Engineer: A loop tyrosine, the second of an adjacent pair, stands out in this site on RsfS, the bacterial ribosomal silencing factor.

The target sequence is: MALSAQTIKAAAVAARAADEKSGSEIVALDLSNQLILSDVFLLVSGANDRQLKAISDEIERQLSFVGEKVIHREGGGDSSQWLLLDYGDLIVHIQSKEMRTYYALDRLWGDCPIISLPQVELRDE

The starting minibinder, 93 residues long, is: MSEFERFLASLGSLDSSEDMEKFQHFLRDWLRRKLKEAKSEEEKHEAFQEALRIVKEAVAFAGEGEMSPEEAKEFRRLLMIKGMRVVMELYAQ

The two are predicted to dock like this:
């Protein structure tokens, strides 16, 4: 297990931010055992390009409050169906629902464990 | 031997910006051809999935050269991002 507490926290903040902007199909994959590139890959779906941008903007806003600065951004141009935010140990990929279904990125890394981010927030009450 | 395996053999290593550009060119040409040859939506879907597997395999191959471990990690991350960009752009077309 190679996930740091800070990376788990960043993923949880990003997932919460996406949910607050009505993002759907929010899945966090633990890549720490597979590759030597990033530790978490967060997948988020949105309904249209404006919502994808709103989700992306809110993720960046909330992550900045916990000291995480985006390293690279990809996508998000004219009529984009996808956006990617690179935080080093965390990568966030935001797709239209149509693209999410077609690509099935979840299945490509389907042998990676899923991280249960919302449960950390809701359980101990 | 797959086309990608031949590409890697001819390239030798995947450790520079130039190697990354050659990979992106290979991936783009490969995927365009597969999509042109596809005769069903299922075949198109399979082509995109194989392209993503190729990106994943390229990342696993990369970063063995003269880079520090931290530089290699960053290189592989950028390679993955750039490879996925190729795939996503062709999907949008």
């Amino acid at each position: 297990m190679a996930l740091s507490a800070q990376t788990i926290k960043a993923a949880a903040v990003a997932a919460r931010a996406a949910d607050e902007k009505s993002g759907s199909e929010i899945v966090a994959l633990d890549l720490s055992n597979q590759l030597i590139l990033s530790d978490v890959f967060l997948l988020v779906s949105g309904a249209n390009d404006r919502q994808l941008k709103a989700i992306s903007d809110e993720i960046e806003r909330q992550l900045s409050f916990v000291g995480e600065k985006v390293i690279h951004r990809e996508g998000g141009g004219d009529s984009s169906q996808w956006l990617l935010l690179d935080y080093g140990d965390l990568i966030v990929h935001i797709q239209s629902k149509e693209m999410r279904t077609y690509y099935a990125l979840d299945r490509l890394w389907g042998d990676c464990p899923i991280i249960s981010l919302p449960q950390v927030e809701l359980r101990d009450e | 031997m797959s086309e990608f395996e031949r590409f890697l053999a001819s390239l030798g290593s995947l450790d520079s910006s130039e190697d990354m550009e050659k990979f992106q060119h290979f991936l783009r040409d490969w995927l365009r051809r597969k999509l042109k040859e596809a005769k069903s939506e299922e075949e198109k879907h399979e082509a995109f999935q194989e392209a993503l597997r190729i990106v994943k395999e390229a990342v696993a191959f990369a970063g063995e050269g003269e880079m520090s471990p931290e530089e290699a990690k960053e290189f592989r991350r950028l390679l993955m991002i750039k490879g996925m960009r190729v795939v996503m752009e062709l999907y949008a077309q």

How do they meet?

Analyst: The structures and binding outcomes here are all computational estimates, and none has been measured. That tyrosine is target Y103, which meets the binder's F48 and L52 on helix 3 and M88 and Y91 on helix 4. Helix 4 also crosses the target's strands and reaches the loop carrying I36 and L37. Each mutant is compared with the incumbent, the best design so far.

Engineer: Would the F75Y mutant outcompete the starting design for the target?

Analyst: Plausibly not; they are predicted to be evenly matched. Binder position 75 is on helix 4, but neither ring keeps steady contact with the target. Binder M80 picks up target L37, with no evident benefit. The starting design stays.

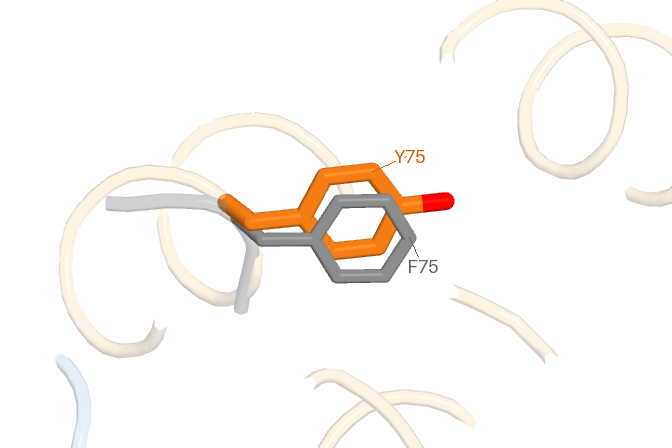
Binder swap F75Y, with the old side chain gray and the new one orange; target residues, blue in close-ups, are too distant to be drawn here. The close-ups each come from a single predicted structure, whose polar contacts are dashed; the discussion ignores those that don't recur across predictions.

Engineer: What would you expect L52F, on helix 3, to do to binding strength?

Analyst: Probably nothing, by the prediction. The leucine rests against target Y103 and L108, and phenylalanine keeps both while reaching L105. There seems to be room for a ring but no reward for it, so leucine remains.

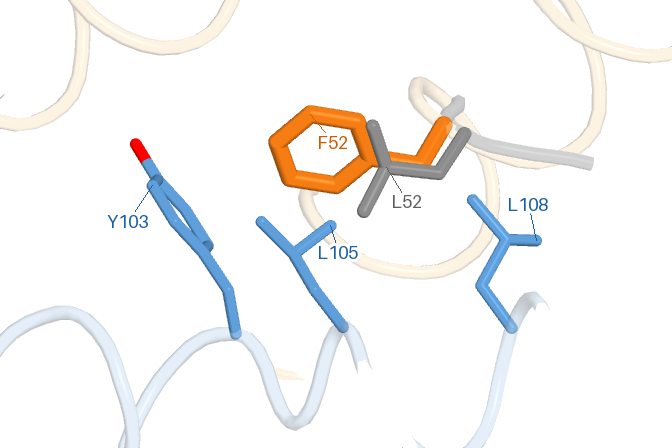
Binder swap L52F beside target Y103, L105 and L108.

Engineer: Choose one label for F48Y, R53K and Y91L together: beneficial, detrimental or neutral.

Analyst: Neutral, as modelled. Binder Y48 keeps target Y102 but loses Y103, and binder K53 only grazes target L108, where the arginine packs. Binder L91 covers target M99, Y102 and Y103 as the tyrosine does. Elsewhere, binder E41 gains a backbone hydrogen bond to target Y102. Individual effects could cancel, and none of these swaps is kept.

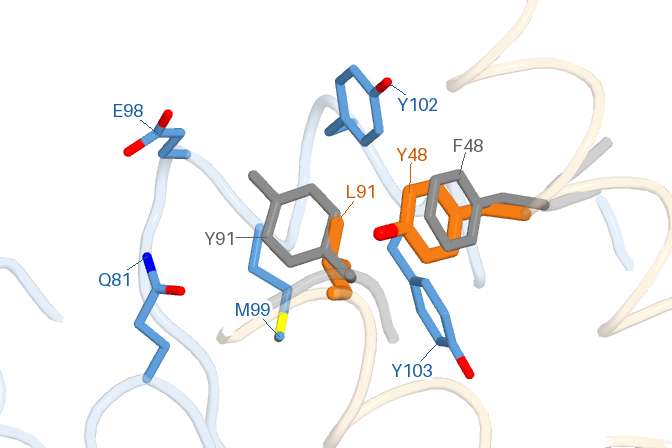
Binder swaps Y91L and F48Y near target M99, Y102 and Y103.

Engineer: Is R77F, on helix 4, favourable or unfavourable for binding?

Analyst: Unfavourable, in the prediction. The arginine forms a salt bridge with target D86 and lies against G88 and I91. Phenylalanine touches target H72, L84, D86 and I91 but cannot pair with the acid, and binder R76 loses its hydrogen bond to the backbone of target I36. The new packing apparently fails to repay those polar losses, so arginine stays.

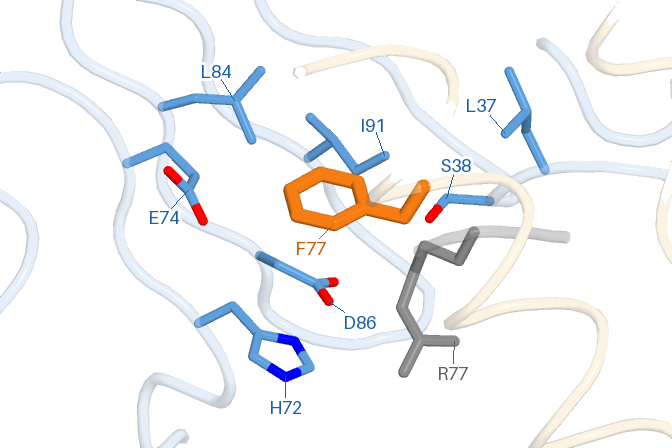
Binder swap R77F among target H72, L84, D86 and I91.

Engineer: Would Y91F outcompete the incumbent?

Analyst: Plausibly not; their computed binding looks alike. Phenylalanine keeps target M99 and Y102 but lets go of Y103, while binder Q49 gains a hydrogen bond to the backbone of target Y102. The hydroxyl seems dispensable here, though the swap is not adopted.

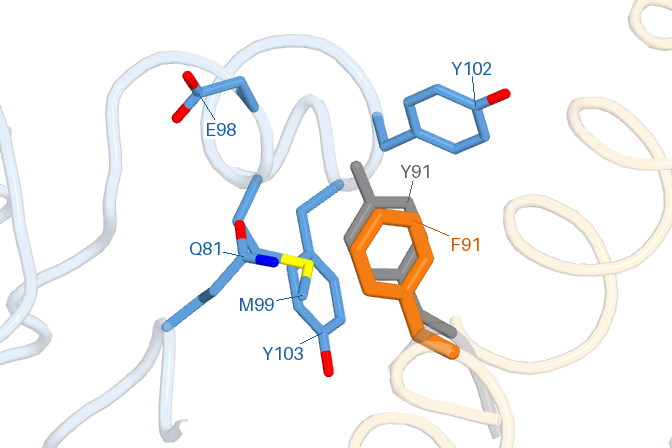
Binder swap Y91F beside target M99, Y102 and Y103.

Engineer: What should S10A, on helix 1, do to binding, if anything?

Analyst: Probably nothing, according to the model. Neither serine nor alanine has a lasting contact with the target. Binder Q49 again finds the backbone of target Y102, again without an advantage, and the incumbent holds.

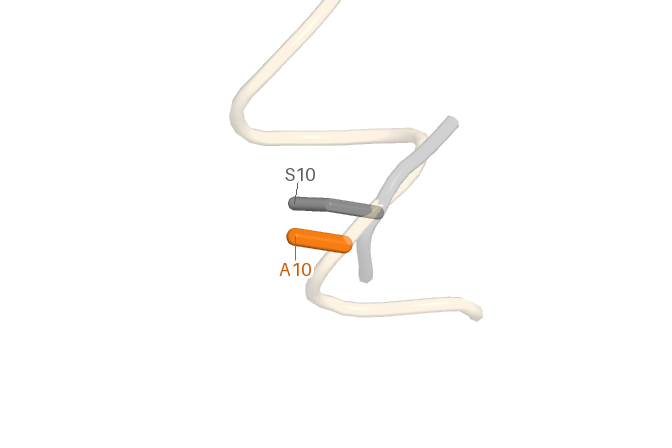
Binder swap S10A, with no target residue near enough to draw.

Engineer: How would you label I81K, on helix 4: beneficial, detrimental or neutral?

Analyst: Detrimental, as predicted by the model. Isoleucine sits against target E74, L84 and D86. Lysine makes a salt bridge with D86 but gives up the other two. Since binder R77 already pairs with that acid, another positive charge may be worth less than the lost packing. Isoleucine is retained.

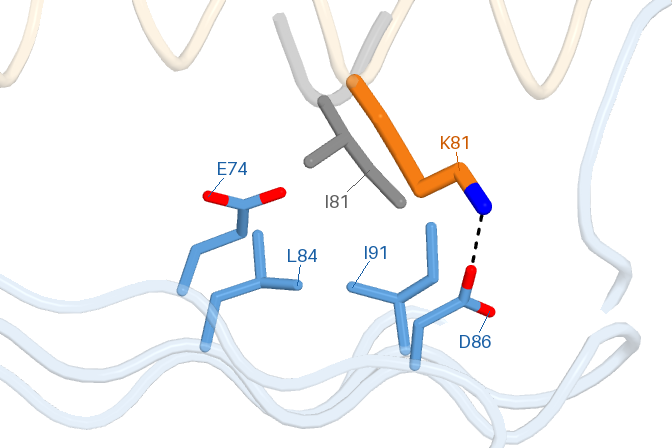
Binder swap I81K with target E74, L84, D86 and I91.

Engineer: State whether R85V, a turn further along, is favourable or unfavourable.

Analyst: Favourable for predicted binding, and this mutant becomes the incumbent. Arginine forms a salt bridge with target E74 and leans on W82, while valine simply packs against both. Binder V59 gains target I36 and binder M80 gains target L37, though binder I81 loses target E74. A compact side chain may let the helices seat better, which would outweigh the salt bridge.

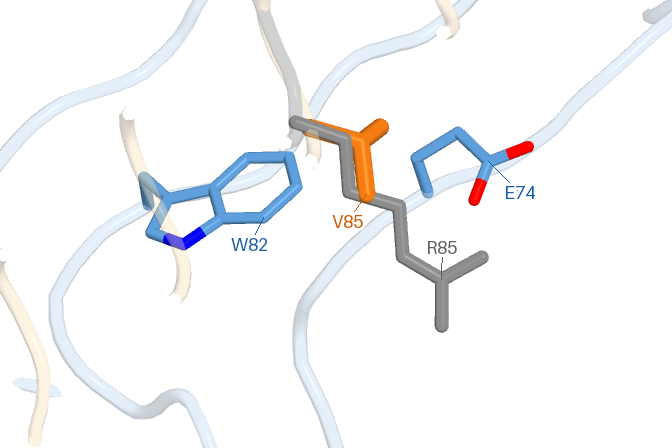
Binder swap R85V beside target E74 and W82.

Engineer: Would a mutant adding R53W, M80K and I81Y outcompete that incumbent?

Analyst: No, it is predicted to lose by a wide margin. In the incumbent, binder R53 skims target L108, binder M80 meets target L37 and F41, and binder I81 meets target L84 and D86. The mutant cannot be placed reliably, so its contacts are unknown. Putting lysine against a hydrophobic patch could be costly, as could crowding by the new rings, but no single swap can be blamed. All are dropped.

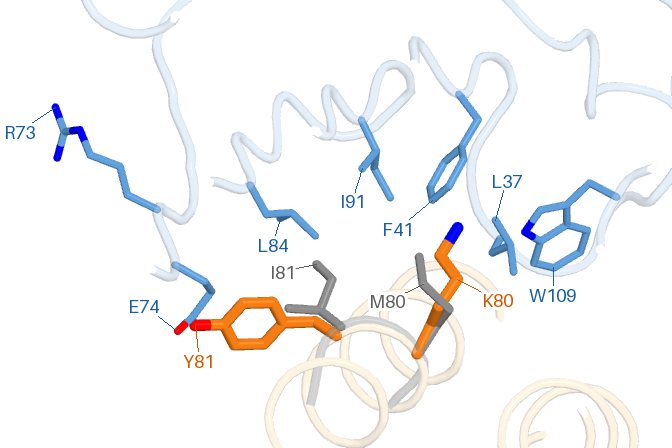
Binder swaps I81Y and M80K, laid onto the earlier design's pose, near target L37, F41, E74 and L84.

Engineer: What would you expect from H45Q, on helix 3?

Analyst: Probably no change in modelled binding. Like histidine, glutamine lies against target Y102 and hydrogen bonds to its backbone. It also reaches the backbone of target T101, but the bond from its own backbone to Y102 goes. That looks like an even trade, and the incumbent is unchanged.

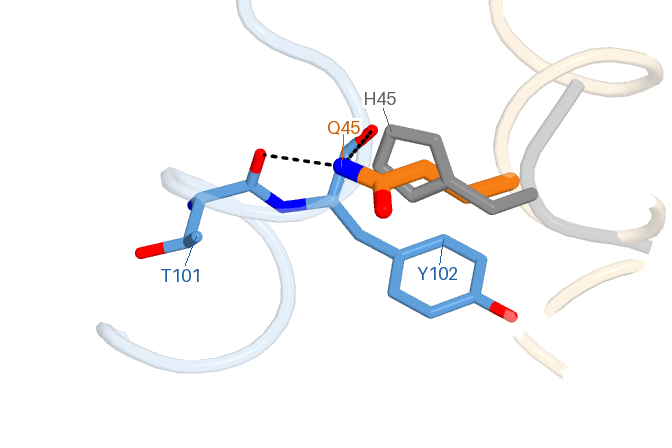
Binder swap H45Q beside target T101 and Y102.

Engineer: Choose a label for H45Q, M80Y and Y91L combined: beneficial, detrimental or neutral.

Analyst: Beneficial, by the prediction, and all three join R85V in the incumbent. On helix 4, binder Y80 keeps the methionine's contacts with target L37 and F41, extends to I91, H93 and W109, and hydrogen bonds to H93. Binder Q45 holds target Y102 as histidine does, while binder L91 keeps target M99 and Y103 but loses Y102. Because H45Q alone looks neutral and Y80 fills more of the site, M80Y is the likeliest contributor, though this mutant does not isolate it.

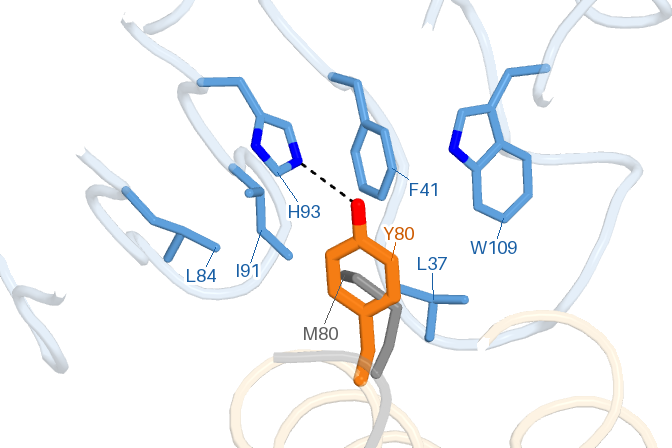
Binder swap M80Y among target L37, F41, I91, H93 and W109.

Engineer: Is E18R, on helix 2, favourable or unfavourable?

Analyst: Neither; it is computed to be neutral. The swap reverses a charge, but neither side chain engages the target steadily, which probably explains the indifference. It is not carried forward.

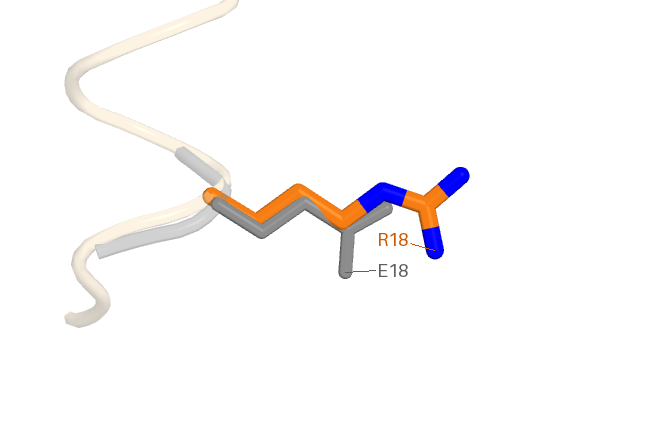
Binder swap E18R, with no target residue within drawing range.

Engineer: Would E41L, R53L and R77V together outcompete the incumbent?

Analyst: No, that mutant is expected to lose. On helix 3, binder L41 replaces the glutamate's hydrogen bond to target Y102 with packing, and binder L53 settles on target L108, which the arginine only brushes. Binder V77 keeps target L37 but loses G88, I91 and the D86 salt bridge. That loss echoes R77F and is a reasonable suspect, although the other swaps may contribute. The incumbent stands.

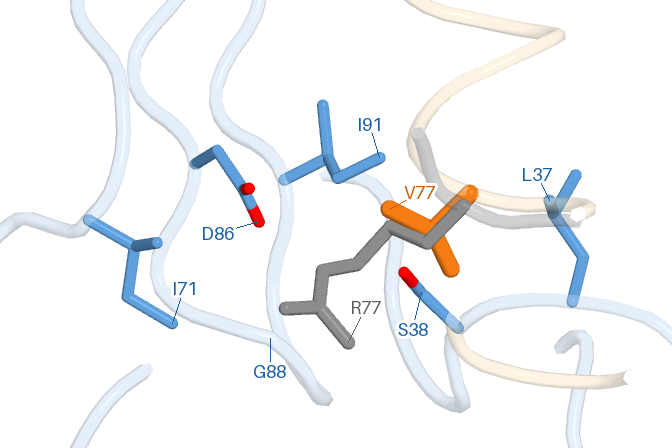
Binder swap R77V with target L37, D86, G88 and I91.

Engineer: What would M20K, on helix 2, do to binding strength?

Analyst: Probably strengthen it, the model says, so the swap enters the incumbent. Neither methionine nor lysine holds a contact with the target. Elsewhere, binder M88 gains target L83 and binder L91 gains target W82, while some contacts with target Y102 and Y103 lapse. These shifts do not clearly explain the gain.

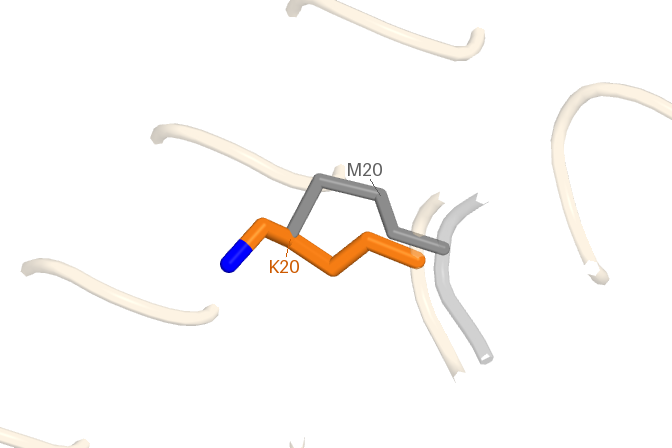
Binder swap M20K, with no target residue close enough to show.

Engineer: Is Y80F beneficial, detrimental or neutral?

Analyst: Detrimental, with a large predicted loss. Phenylalanine still touches target L37, F41, I91, H93 and W109, but it has no hydroxyl to bond with H93. Other contacts rearrange, with binder L52 and M84 both leaving target W82. Since the swap removes only the hydroxyl, that hydrogen bond appears central, perhaps because it fixes the ring's position and satisfies a polar group in nonpolar surroundings. Tyrosine stays.

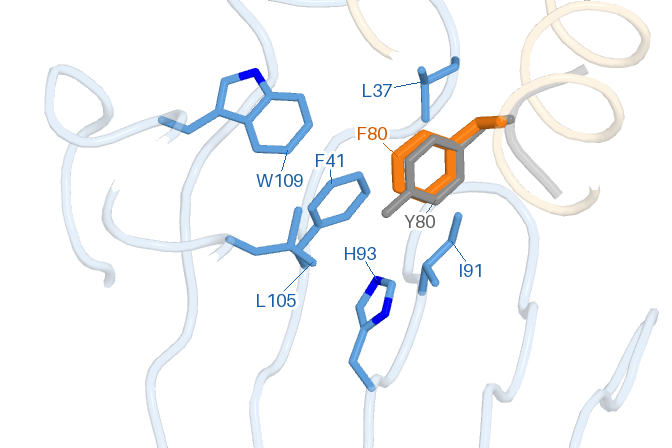
Binder swap Y80F among target L37, F41, I91, H93 and W109.

Engineer: State whether Y80V is favourable or unfavourable.

Analyst: Strongly unfavourable, as modelled. Valine reaches only target L37, giving up F41, I91, H93 and W109 along with the hydrogen bond. Binder F48 and Q49 also slip off target Y103. A short, branched side chain seems unable to span this patch, and the swap is rejected.

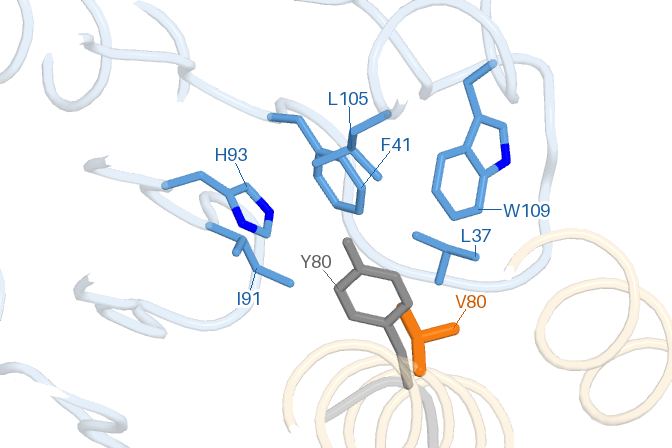
Binder swap Y80V with target L37, F41, I91, H93 and W109.

Engineer: Would Q45K outcompete the incumbent?

Analyst: Plausibly not; the prediction puts them level. In this incumbent, glutamine only rests against target Y102. Lysine keeps that contact and adds a hydrogen bond to the same residue, which may gain little where water can compete. Glutamine remains.

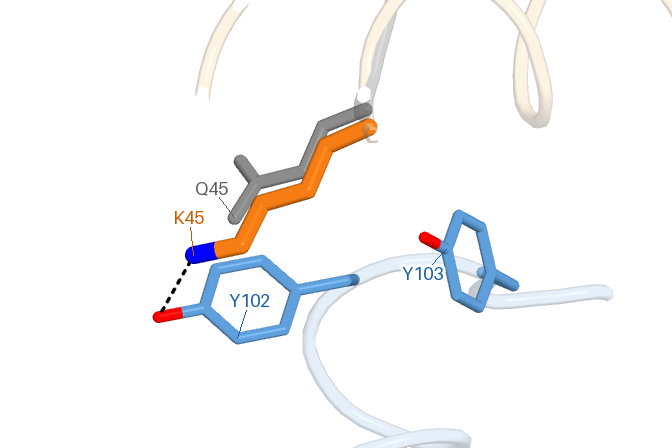
Binder swap Q45K beside target Y102 and Y103.

Engineer: Which design comes out best overall?

Analyst: The one carrying M20K, H45Q, M80Y, R85V and Y91L. It is predicted to bind far better than the start, and its interface is modelled with confidence.

Its sequence is: MSEFERFLASLGSLDSSEDKEKFQHFLRDWLRRKLKEAKSEEEKQEAFQEALRIVKEAVAFAGEGEMSPEEAKEFRRLLYIKGMVVVMELLAQ

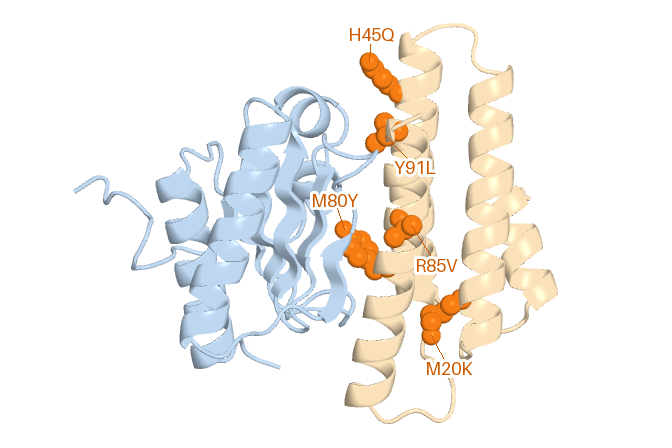
The whole final complex, with the target pale blue, the binder pale orange and the side chains that differ from the start as orange spheres.

Engineer: What does this target want from a binder?

Analyst: The predictions favour a helix across the target's strands that combines packing with well-placed polar groups. The clearest preference is tyrosine at binder position 80, with its ring among target L37, F41, I91 and W109 and its hydroxyl bonded to H93. They also favour arginine at binder 77 to pair with target D86, isoleucine at 81 for packing, and valine over arginine at 85, next to target E74. Salt bridges therefore need judging individually: the one from 77 appears valuable, the one from 85 is expendable, and the one from 81 comes with a net loss.

Around that core, binder K73 pairs with target D39 and D89, and binder R76 and K56 bond to the backbones of target I36 and L108 respectively. Binder M84 and M88 cover target W82 and L84. No swap tests those roles. Near target Y102 and Y103 the predictions are more tolerant, accepting histidine, glutamine or lysine at binder 45 and more than one hydrophobic side chain at 52 and 91. They also prefer lysine at binder 20, for no evident structural reason.

For predicted binding, avoid removing the hydroxyl or the ring at binder 80, trading the arginine at 77 for a hydrophobic residue, or putting lysine at 81.